The starting design is a nanobody that sits on a largely hydrophobic face of the mRNA interferase MazF from Sphingomonadales. All structures and binding effects described here come from computation rather than measurement.

Target sequence: MPFPFVERPRLRPRPVLLVTDALPGTDDVAWALMITTAENAGWPDDVSLIERHREFGLPVPCVIRTAKIATVQVSDVPHIGRLSDDLLDAVRVKLQRLLSL

Starting nanobody: QVQLVESGGGLVQAGGSLRLSCTASGYGFLILAEAWYRQAPGKERELVAAIFGFGTLKYADSVKGRFTISRDNTKNTVSLQMDSLKPEDTAVYYCNAKTLDLRTQEIQEFWGQGTQVTVSS

Predicted starting complex, target first:
Amino acid sequence: MPFPFVERPRLRPRPVLLVTDALPGTDDVAWALMITTAENAGWPDDVSLIERHREFGLPVPCVIRTAKIATVQVSDVPHIGRLSDDLLDAVRVKLQRLLSL
Amino acid sequence: QVQLVESGGGLVQAGGSLRLSCTASGYGFLILAEAWYRQAPGKERELVAAIFGFGTLKYADSVKGRFTISRDNTKNTVSLQMDSLKPEDTAVYYCNAKTLDLRTQEIQEFWGQGTQVTVSS
């Protein structure tokens, strides 16, 4: 189930994009990407959700910051929405570049 | 600390097959991607195949259709199945991993010691 948007359940909850399912051999940890509001956009490899954010269950215009890797312990996190195939492809290309592959 | 241990190299006749394996050991990291590189004498090291944590596969043009990369997440093992081998595939093959250190959040890179593949005509 690749690339869902999930809600991080802390005092200041913030959506992230899961890039993997929980990986085996970890404490249910998954690779995620940070999401930031449109006001903070402008990093070279941001993937824009500014006009399509509602399509994915996101309440405000935002971008996927592919350069900011996060980890999420995947247990009982709220599922918000799912990235479209065209944006998924864009994210995958940028992640390959991030890893010099 | 992550250690990569390769196996499966050797001598094979042209047209034959070999399967390379690489097992990662250690703790406190998340594997973001794994790859096989190769280096023949007098040549630069080149990417052969890669597999990303998100499932995407990548192959050098010279090996497409002949080599298959796969991963067994339960054993932290990545494999390279090499079919229809040619003398041009002769090289030292290196396992490579790109990891996220869970304590420092730094991307790190690790290499195996290499395993020789020799394809005779």
């Amino acid at each position: 189930m690749p690339f869902p948007f999930v809600e991080r359940p802390r005092l200041r909850p913030r959506p992230v994009l899961l890039v993997t399912d929980a990986l085996p051999g970890t404490d249910d940890v998954a690779w995620a990407l940070m999401i930031t509001t449109a006001e903070n956009a402008g990093w070279p490899d941001d993937v824009s959700l500014i006009e399509r954010h509602r399509e994915f269950g996101l309440p405000v215009p935002c971008v996927i910051r592919t350069a900011k890797i996060a980890t999420v312990q995947v247990s009982d996190v709220p599922h918000i929405g799912r990235l479209s195939d065209d944006l998924l492809d864009a994210v995958r290309v940028k992640l390959q570049r991030l890893l010099s592959l | 600390q992550v250690q990569l241990v390769e196996s499966g190299g050797g001598l094979v006749q042209a047209g034959g097959s070999l399967r390379l394996s690489c097992t990662a050991s250690g703790y406190g990291f998340l594997i973001l991607a794994e790859a096989w590189y190769r280096q023949a004498p007098g040549k630069e090291r080149e990417l052969v195949a890669a597999i990303f944590g998100f499932g995407t596969l990548k192959y050098a043009d010279s090996v497409k259709g002949r080599f298959t990369i796969s991963r067994d997440n339960t054993k932290n093992t990545v494999s390279l199945q090499m079919d229809s081998l040619k003398p041009e595939d002769t090289a030292v093959y290196y396992c490579n991993a790109k990891t996220l250190d869970l304590r420092t959040q730094e991307i790190q890179e690790f290499w195996g010691q290499g395993t020789q593949v020799t394809v005779s005509s």

Residues are numbered sequentially along each chain, not by an antibody scheme. In the binder's CDR1, Leu30 and Leu32 meet target Trp31. In CDR2, Phe52 and Phe54 lie against the target's last helix, while binder Leu47, Ala50 and Lys58 gather around the terminal target residue, Leu101. In CDR3, Leu100 and Ile107 rest on target Ile69, and Lys98 hydrogen-bonds to the backbone of target Leu99. Each trial makes one mutation in the parent, the best binder design so far.

The first trial changes Thr56 to Asp in CDR2, where the threonine grazes target Arg92 and Gln96. Predicted binding is essentially unchanged, and the parent stays. The aspartate forms a hydrogen bond to target Gln96, but this may do little more than replace bonds to water.

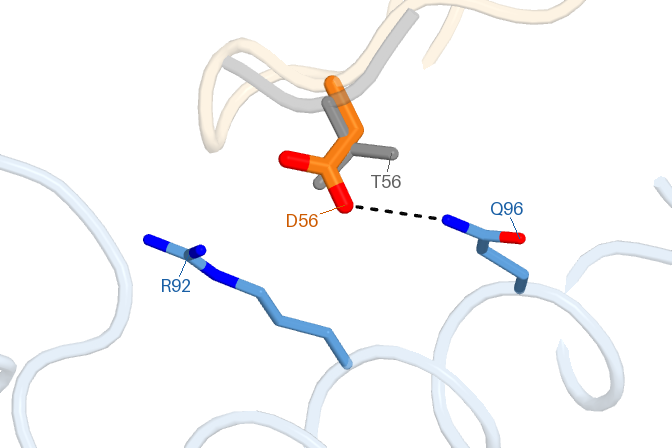
Thr56 to Asp, with the old side chain in gray, the new one in orange, and target Arg92 and Gln96 in blue. Throughout, dashed lines are the polar contacts of just the one model drawn; the description keeps to bonds found in a majority of the models.

Gln105 to Glu places a negative charge at a CDR3 position with no consistent target contact. The variant comes out level in the prediction and is not kept. Glutamate finds no steady partner either, which probably explains the indifference.

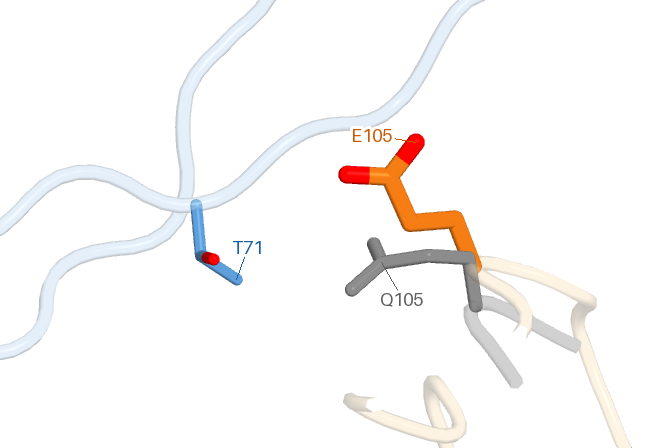
Gln105 to Glu, shown with target Thr71.

Leu30 to Tyr enlarges a CDR1 residue that lies against target Leu23 and Trp31. The variant underperforms in silico. Tyrosine retains those neighbours and reaches target Thr71, but binder Ile107 loses its contact with target Ile69. Making room for the ring may shift the binder enough to loosen CDR3.

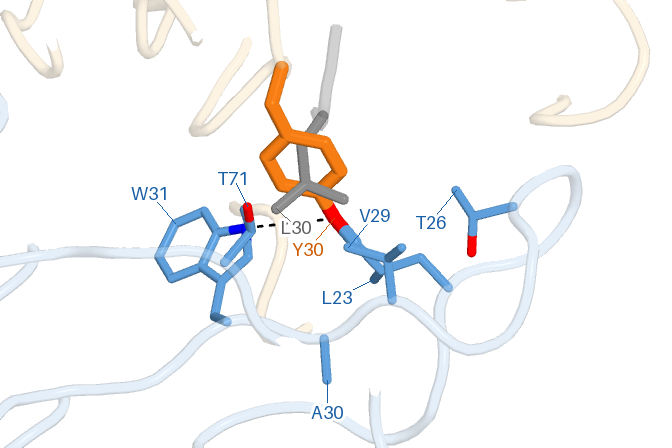
Leu30 to Tyr among target Leu23, Val29, Trp31 and Thr71.

Ala50 to Phe replaces a CDR2 methyl group that touches target Leu101. Predicted binding is much weaker. The model no longer places the binder with confidence, plausibly because the ring claims the space that the target's terminal leucine needs.

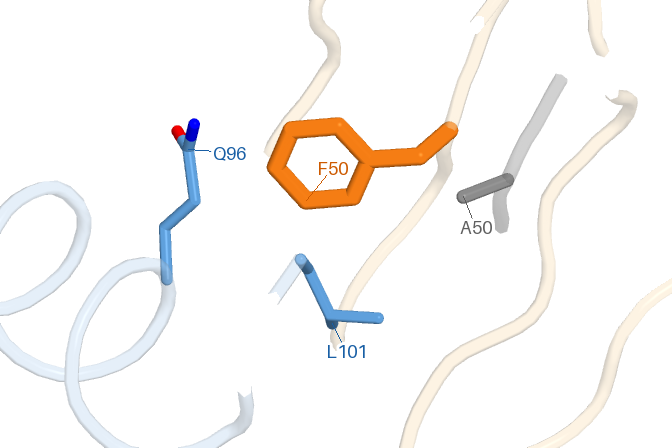
Ala50 to Phe beside target Gln96 and Leu101.

Ile31 to Leu moves the branch point of a CDR1 side chain that only brushes target Leu23. This variant comes out behind in the prediction. Leucine makes the same faint contact, so the contacts do not explain the loss.

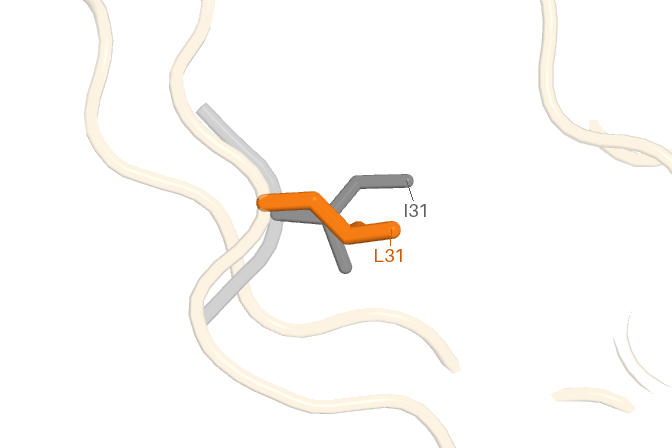
Ile31 to Leu, with no target residue near enough to be drawn.

In CDR3, Leu102 to Trp puts a large ring where the leucine lightly touches target Thr71. By the model, the variant is less likely to bind. Tryptophan engages that threonine no more closely, and binder Ile107 comes away from target Ile69. The added bulk seems to disturb the loop without adding useful packing.

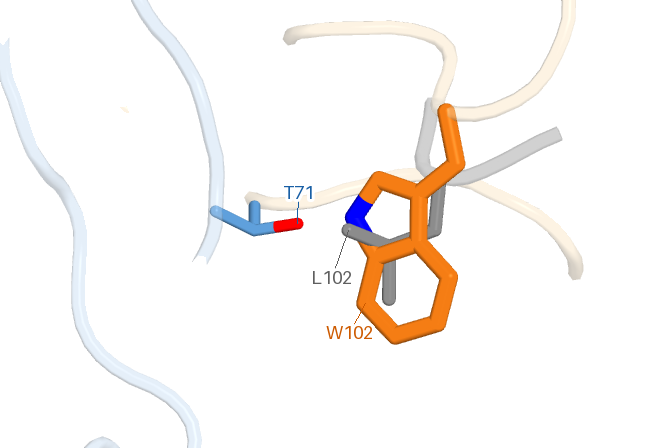
Leu102 to Trp near target Thr71.

Leu32 to Val shortens the CDR1 side chain that bridges target Trp31 and Leu99. The variant falls far behind in the prediction, and no reliable binding arrangement emerges. Valine is still hydrophobic, but it branches closer to the backbone and probably cannot span the gap between strand and helix.

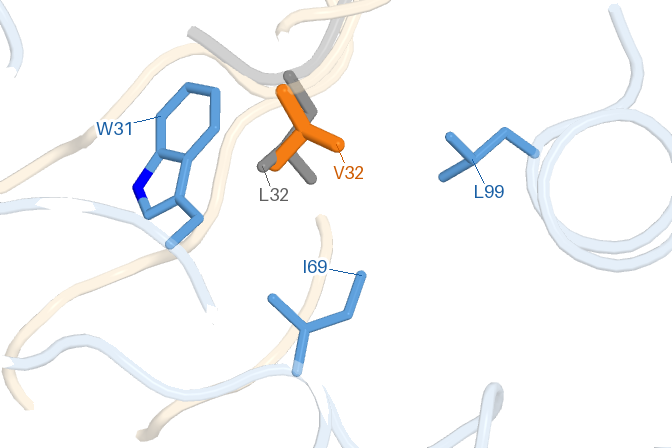
Leu32 to Val with target Trp31, Ile69 and Leu99.

Phe54 to Glu exchanges an aromatic ring for an acid in CDR2, where the ring contacts target Phe3, Val19, Trp31, Arg92 and Leu95. Predicted binding weakens sharply, and the binder's placement becomes uncertain. Although the arginine could offer a salt bridge, the pocket is mostly nonpolar, and losing the ring while burying a charge is likely too costly.

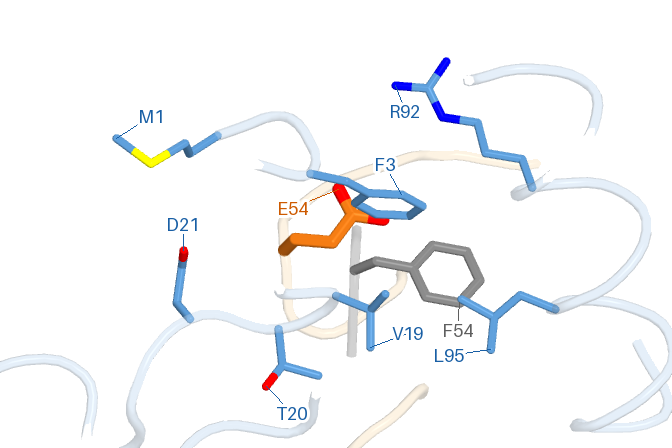
Phe54 to Glu among target Phe3, Val19, Arg92 and Leu95.

Leu32 to Ala trims the contact with target Trp31 and Leu99 back to a methyl group. The variant underperforms badly in silico and has no dependable modelled complex. As with valine, the likely cause is a cavity in the middle of the interface.

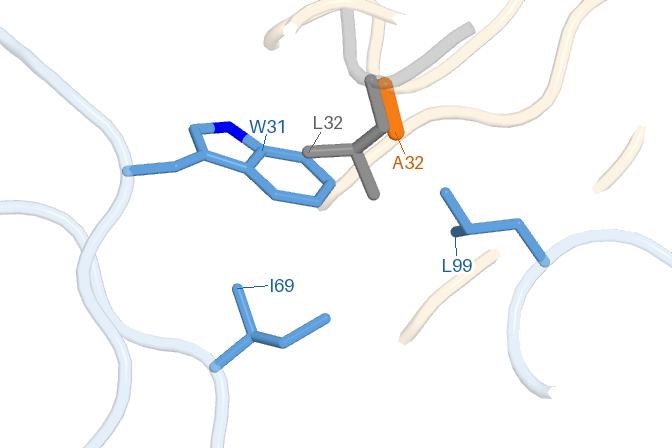
Leu32 to Ala with target Trp31, Ile69 and Leu99.

Leu32 to Trp offers the same target residues, Trp31 and Leu99, a much larger hydrophobic surface. By the model, this design is far less likely to bind. It too lacks a convincing pose. With both smaller and larger replacements failing, the site appears closely matched to leucine's size and shape.

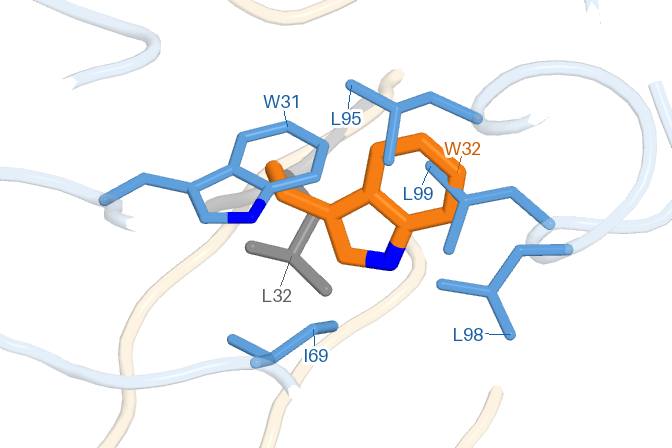
Leu32 to Trp, laid onto the parent's pose, with target Trp31, Ile69, Leu95, Leu98 and Leu99.

Thr56 to Arg brings a long, positive side chain to the position that skims target Arg92 and Gln96. Predicted binding is far weaker, and the model cannot settle on a placement. Since aspartate is tolerated here, repulsion from target Arg92 or simple crowding is a reasonable guess.

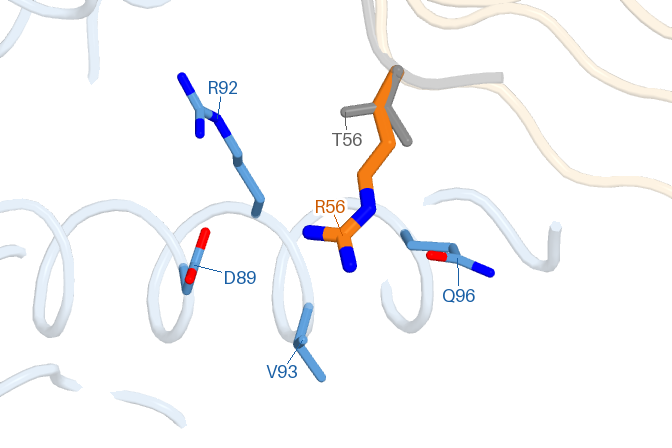
Thr56 to Arg near target Asp89, Arg92, Val93 and Gln96.

Gly53 to Ser adds a small side chain between the CDR2 phenylalanines, where glycine has only glancing contact with target Thr20 and Trp31. The variant outperforms the starting design in silico and becomes the parent. Serine's contacts are just as slight and do not account for the gain. It may restrict the backbone and help hold the neighbouring rings in position.

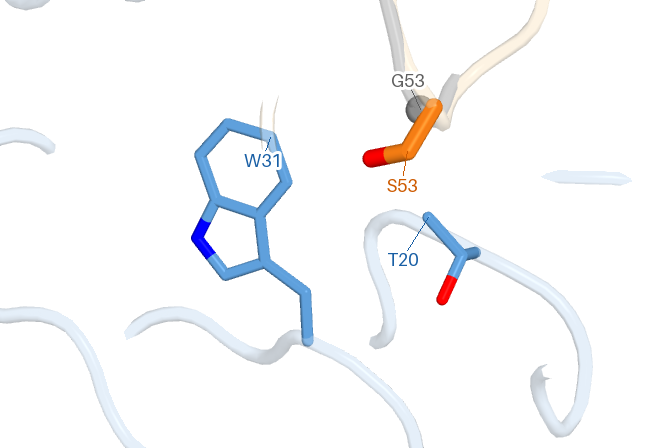
Gly53 to Ser beside target Thr20 and Trp31.

With Ser53 in place, Ile107 to Met alters the CDR3 residue resting on target Ile69, Leu98 and Leu99. Predicted binding stays about the same, so isoleucine is retained. Methionine keeps target Ile69 and Leu98 but lets go of Leu99. Binder Phe54 also loses target Phe3 and Val19, and binder Lys98 loses its hydrogen bond to target Leu99, which suggests that these particular contacts are dispensable.

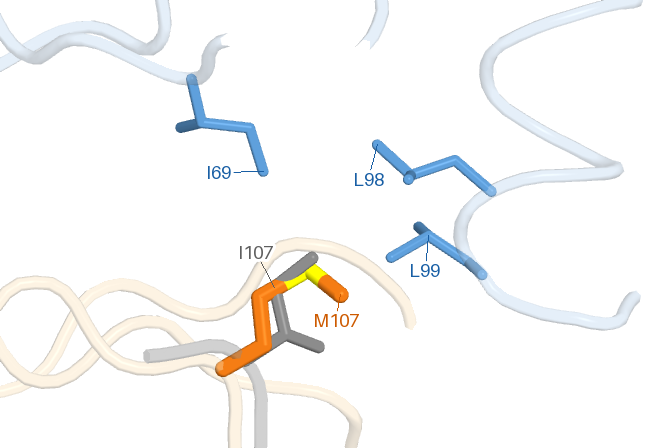
Ile107 to Met against target Ile69, Leu98 and Leu99.

Asp101 to Pro changes a residue in the binder's CDR3 that has no lasting contact with the target. Predicted binding is stronger, and the proline is carried forward with Ser53. It only grazes target Thr71, but binder Leu30 gains contacts with target Thr26, Val29 and Ala30, while the hydrogen bond from binder Lys98 disappears. The benefit is probably indirect: a stiffer loop, or the removal of a charge, may let the binder seat differently.

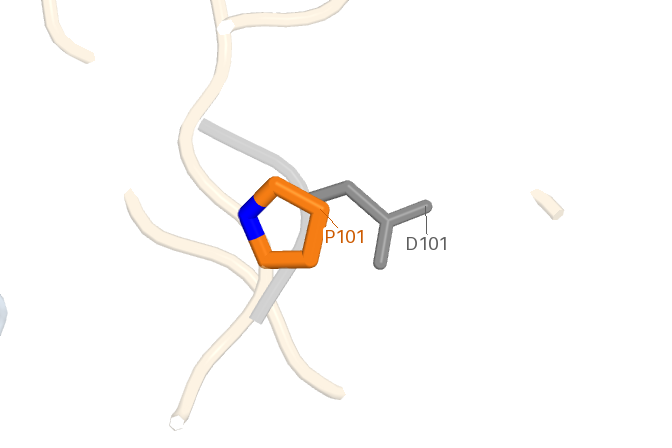
Asp101 to Pro in the binder, with no target residue close enough to show.

Gln105 to Leu makes a polar CDR3 position hydrophobic; in this parent, the glutamine lightly touches target Lys68 and Ile69. The variant comes out far behind in the prediction, with no trustworthy pose. Such faint contacts hardly explain so large a loss, though the earlier tolerance of glutamate suggests that the position prefers a polar residue.

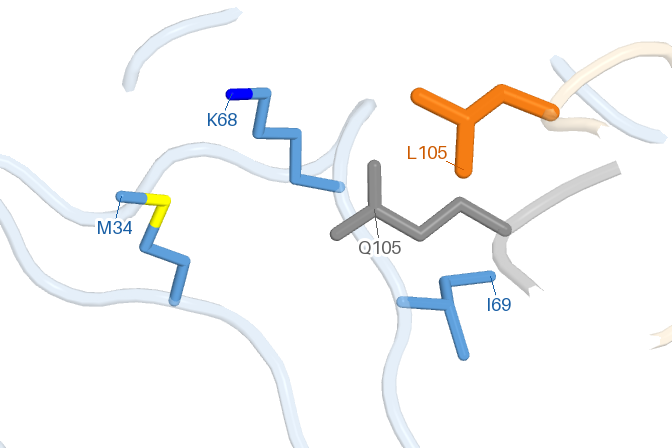
Gln105 to Leu near target Met34, Lys68 and Ile69.

Ala50 to Met puts a long, flexible side chain where alanine meets target Leu101. The model rates this design much less likely to bind and cannot position it reliably. Methionine can bend in ways that phenylalanine cannot, so their shared result points to a lack of room.

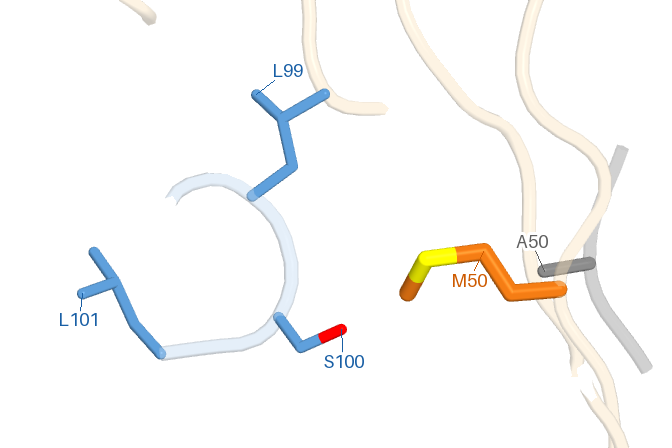
Ala50 to Met beside target Leu99, Ser100 and Leu101.

Leu30 to Phe changes a residue that now contacts target Leu23, Thr26, Val29, Ala30, Trp31 and Thr71. It underperforms the parent by a wide margin in silico. The ring holds on to target Leu23, Trp31 and Thr71 but loses the rest. Together with the tyrosine result, this suggests that a flat ring fits the hollow poorly.

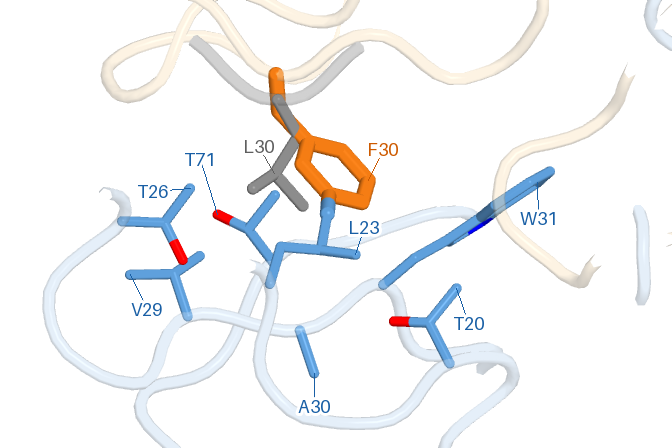
Leu30 to Phe among target Leu23, Thr26, Val29, Ala30, Trp31 and Thr71.

Leu30 to Ile keeps the side chain's volume and changes its branching within that same hollow. The variant comes out ahead in the prediction and becomes the parent. Isoleucine contacts target Leu23, Val29, Trp31 and Thr71, giving up Thr26 and Ala30. Its advantage may lie in a snugger fit or a more restrained backbone, since it gains no new partner.

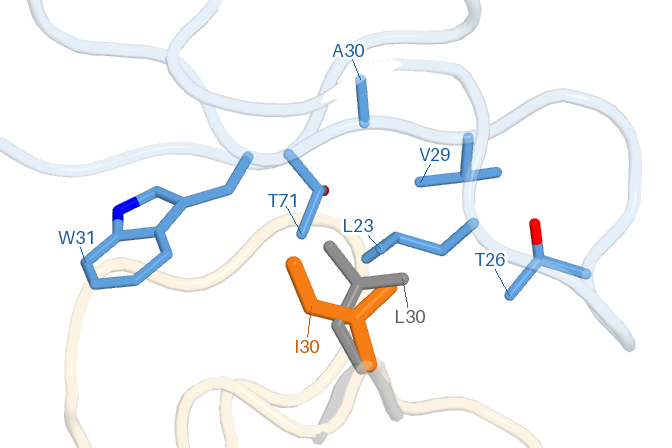
Leu30 to Ile among target Leu23, Thr26, Val29, Ala30, Trp31 and Thr71.

Phe52 to Val shrinks the CDR2 residue lying across target Gln96, Leu99 and Leu101. Predicted binding is much weaker, and the modelled complex is no longer well defined. Valine probably cannot cover both the end of the helix and the terminal leucine as the ring does.

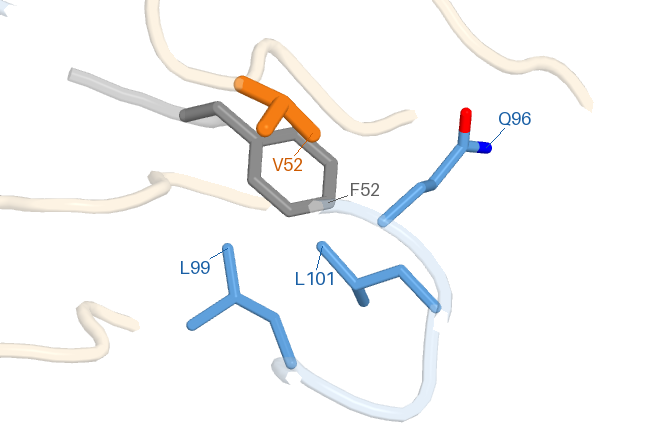
Phe52 to Val against target Gln96, Leu99 and Leu101.

The best design overall combines Gly53 to Ser, Asp101 to Pro and Leu30 to Ile. Its predicted binding is far stronger than that of the starting design, and its interface is modelled with confidence.

Final nanobody: QVQLVESGGGLVQAGGSLRLSCTASGYGFIILAEAWYRQAPGKERELVAAIFSFGTLKYADSVKGRFTISRDNTKNTVSLQMDSLKPEDTAVYYCNAKTLPLRTQEIQEFWGQGTQVTVSS

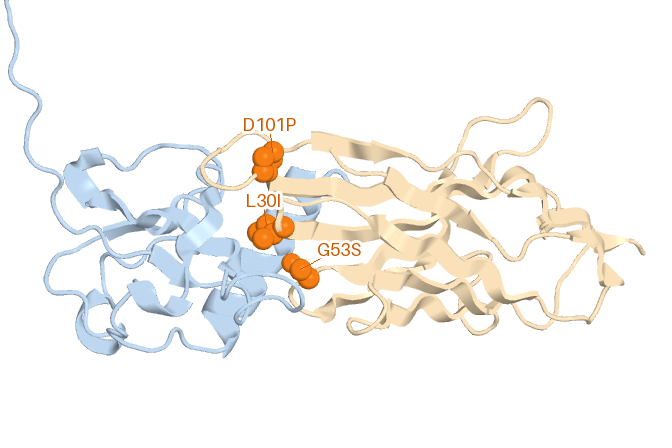
The final complex, with the target in pale blue, the binder in pale orange and the side chains that differ from the start as orange spheres.

Against this target, the predictions favor closely fitted hydrophobic side chains around target Trp31 and the stretch from Leu95 to Leu101. In the binder, that means leucine at 32, phenylalanine at 52 and 54, and a branched aliphatic residue at 30, with isoleucine the best of those tried. A small residue at binder position 50 appears to leave room for target Leu101, whose backbone hydrogen-bonds to binder Lys58.

The predictions also favor binder Ser53 and Pro101, which scarcely touch the target and may work by shaping their loops. In the final CDR3, Leu100, Leu102 and Ile107 together cover a patch including target Val29, Ile69, Thr71 and Leu98, and the backbone of binder Arg103 hydrogen-bonds to target Thr71. Methionine is tolerated at binder position 107, as are acids at 56 and 105, but none brings a predicted gain. The binder changes to avoid, by the model, are aromatic rings at 30 or 102, leucine at 31 or 105, resizing 32, bulk at 50, shrinking 52, an acid at 54 and arginine at 56.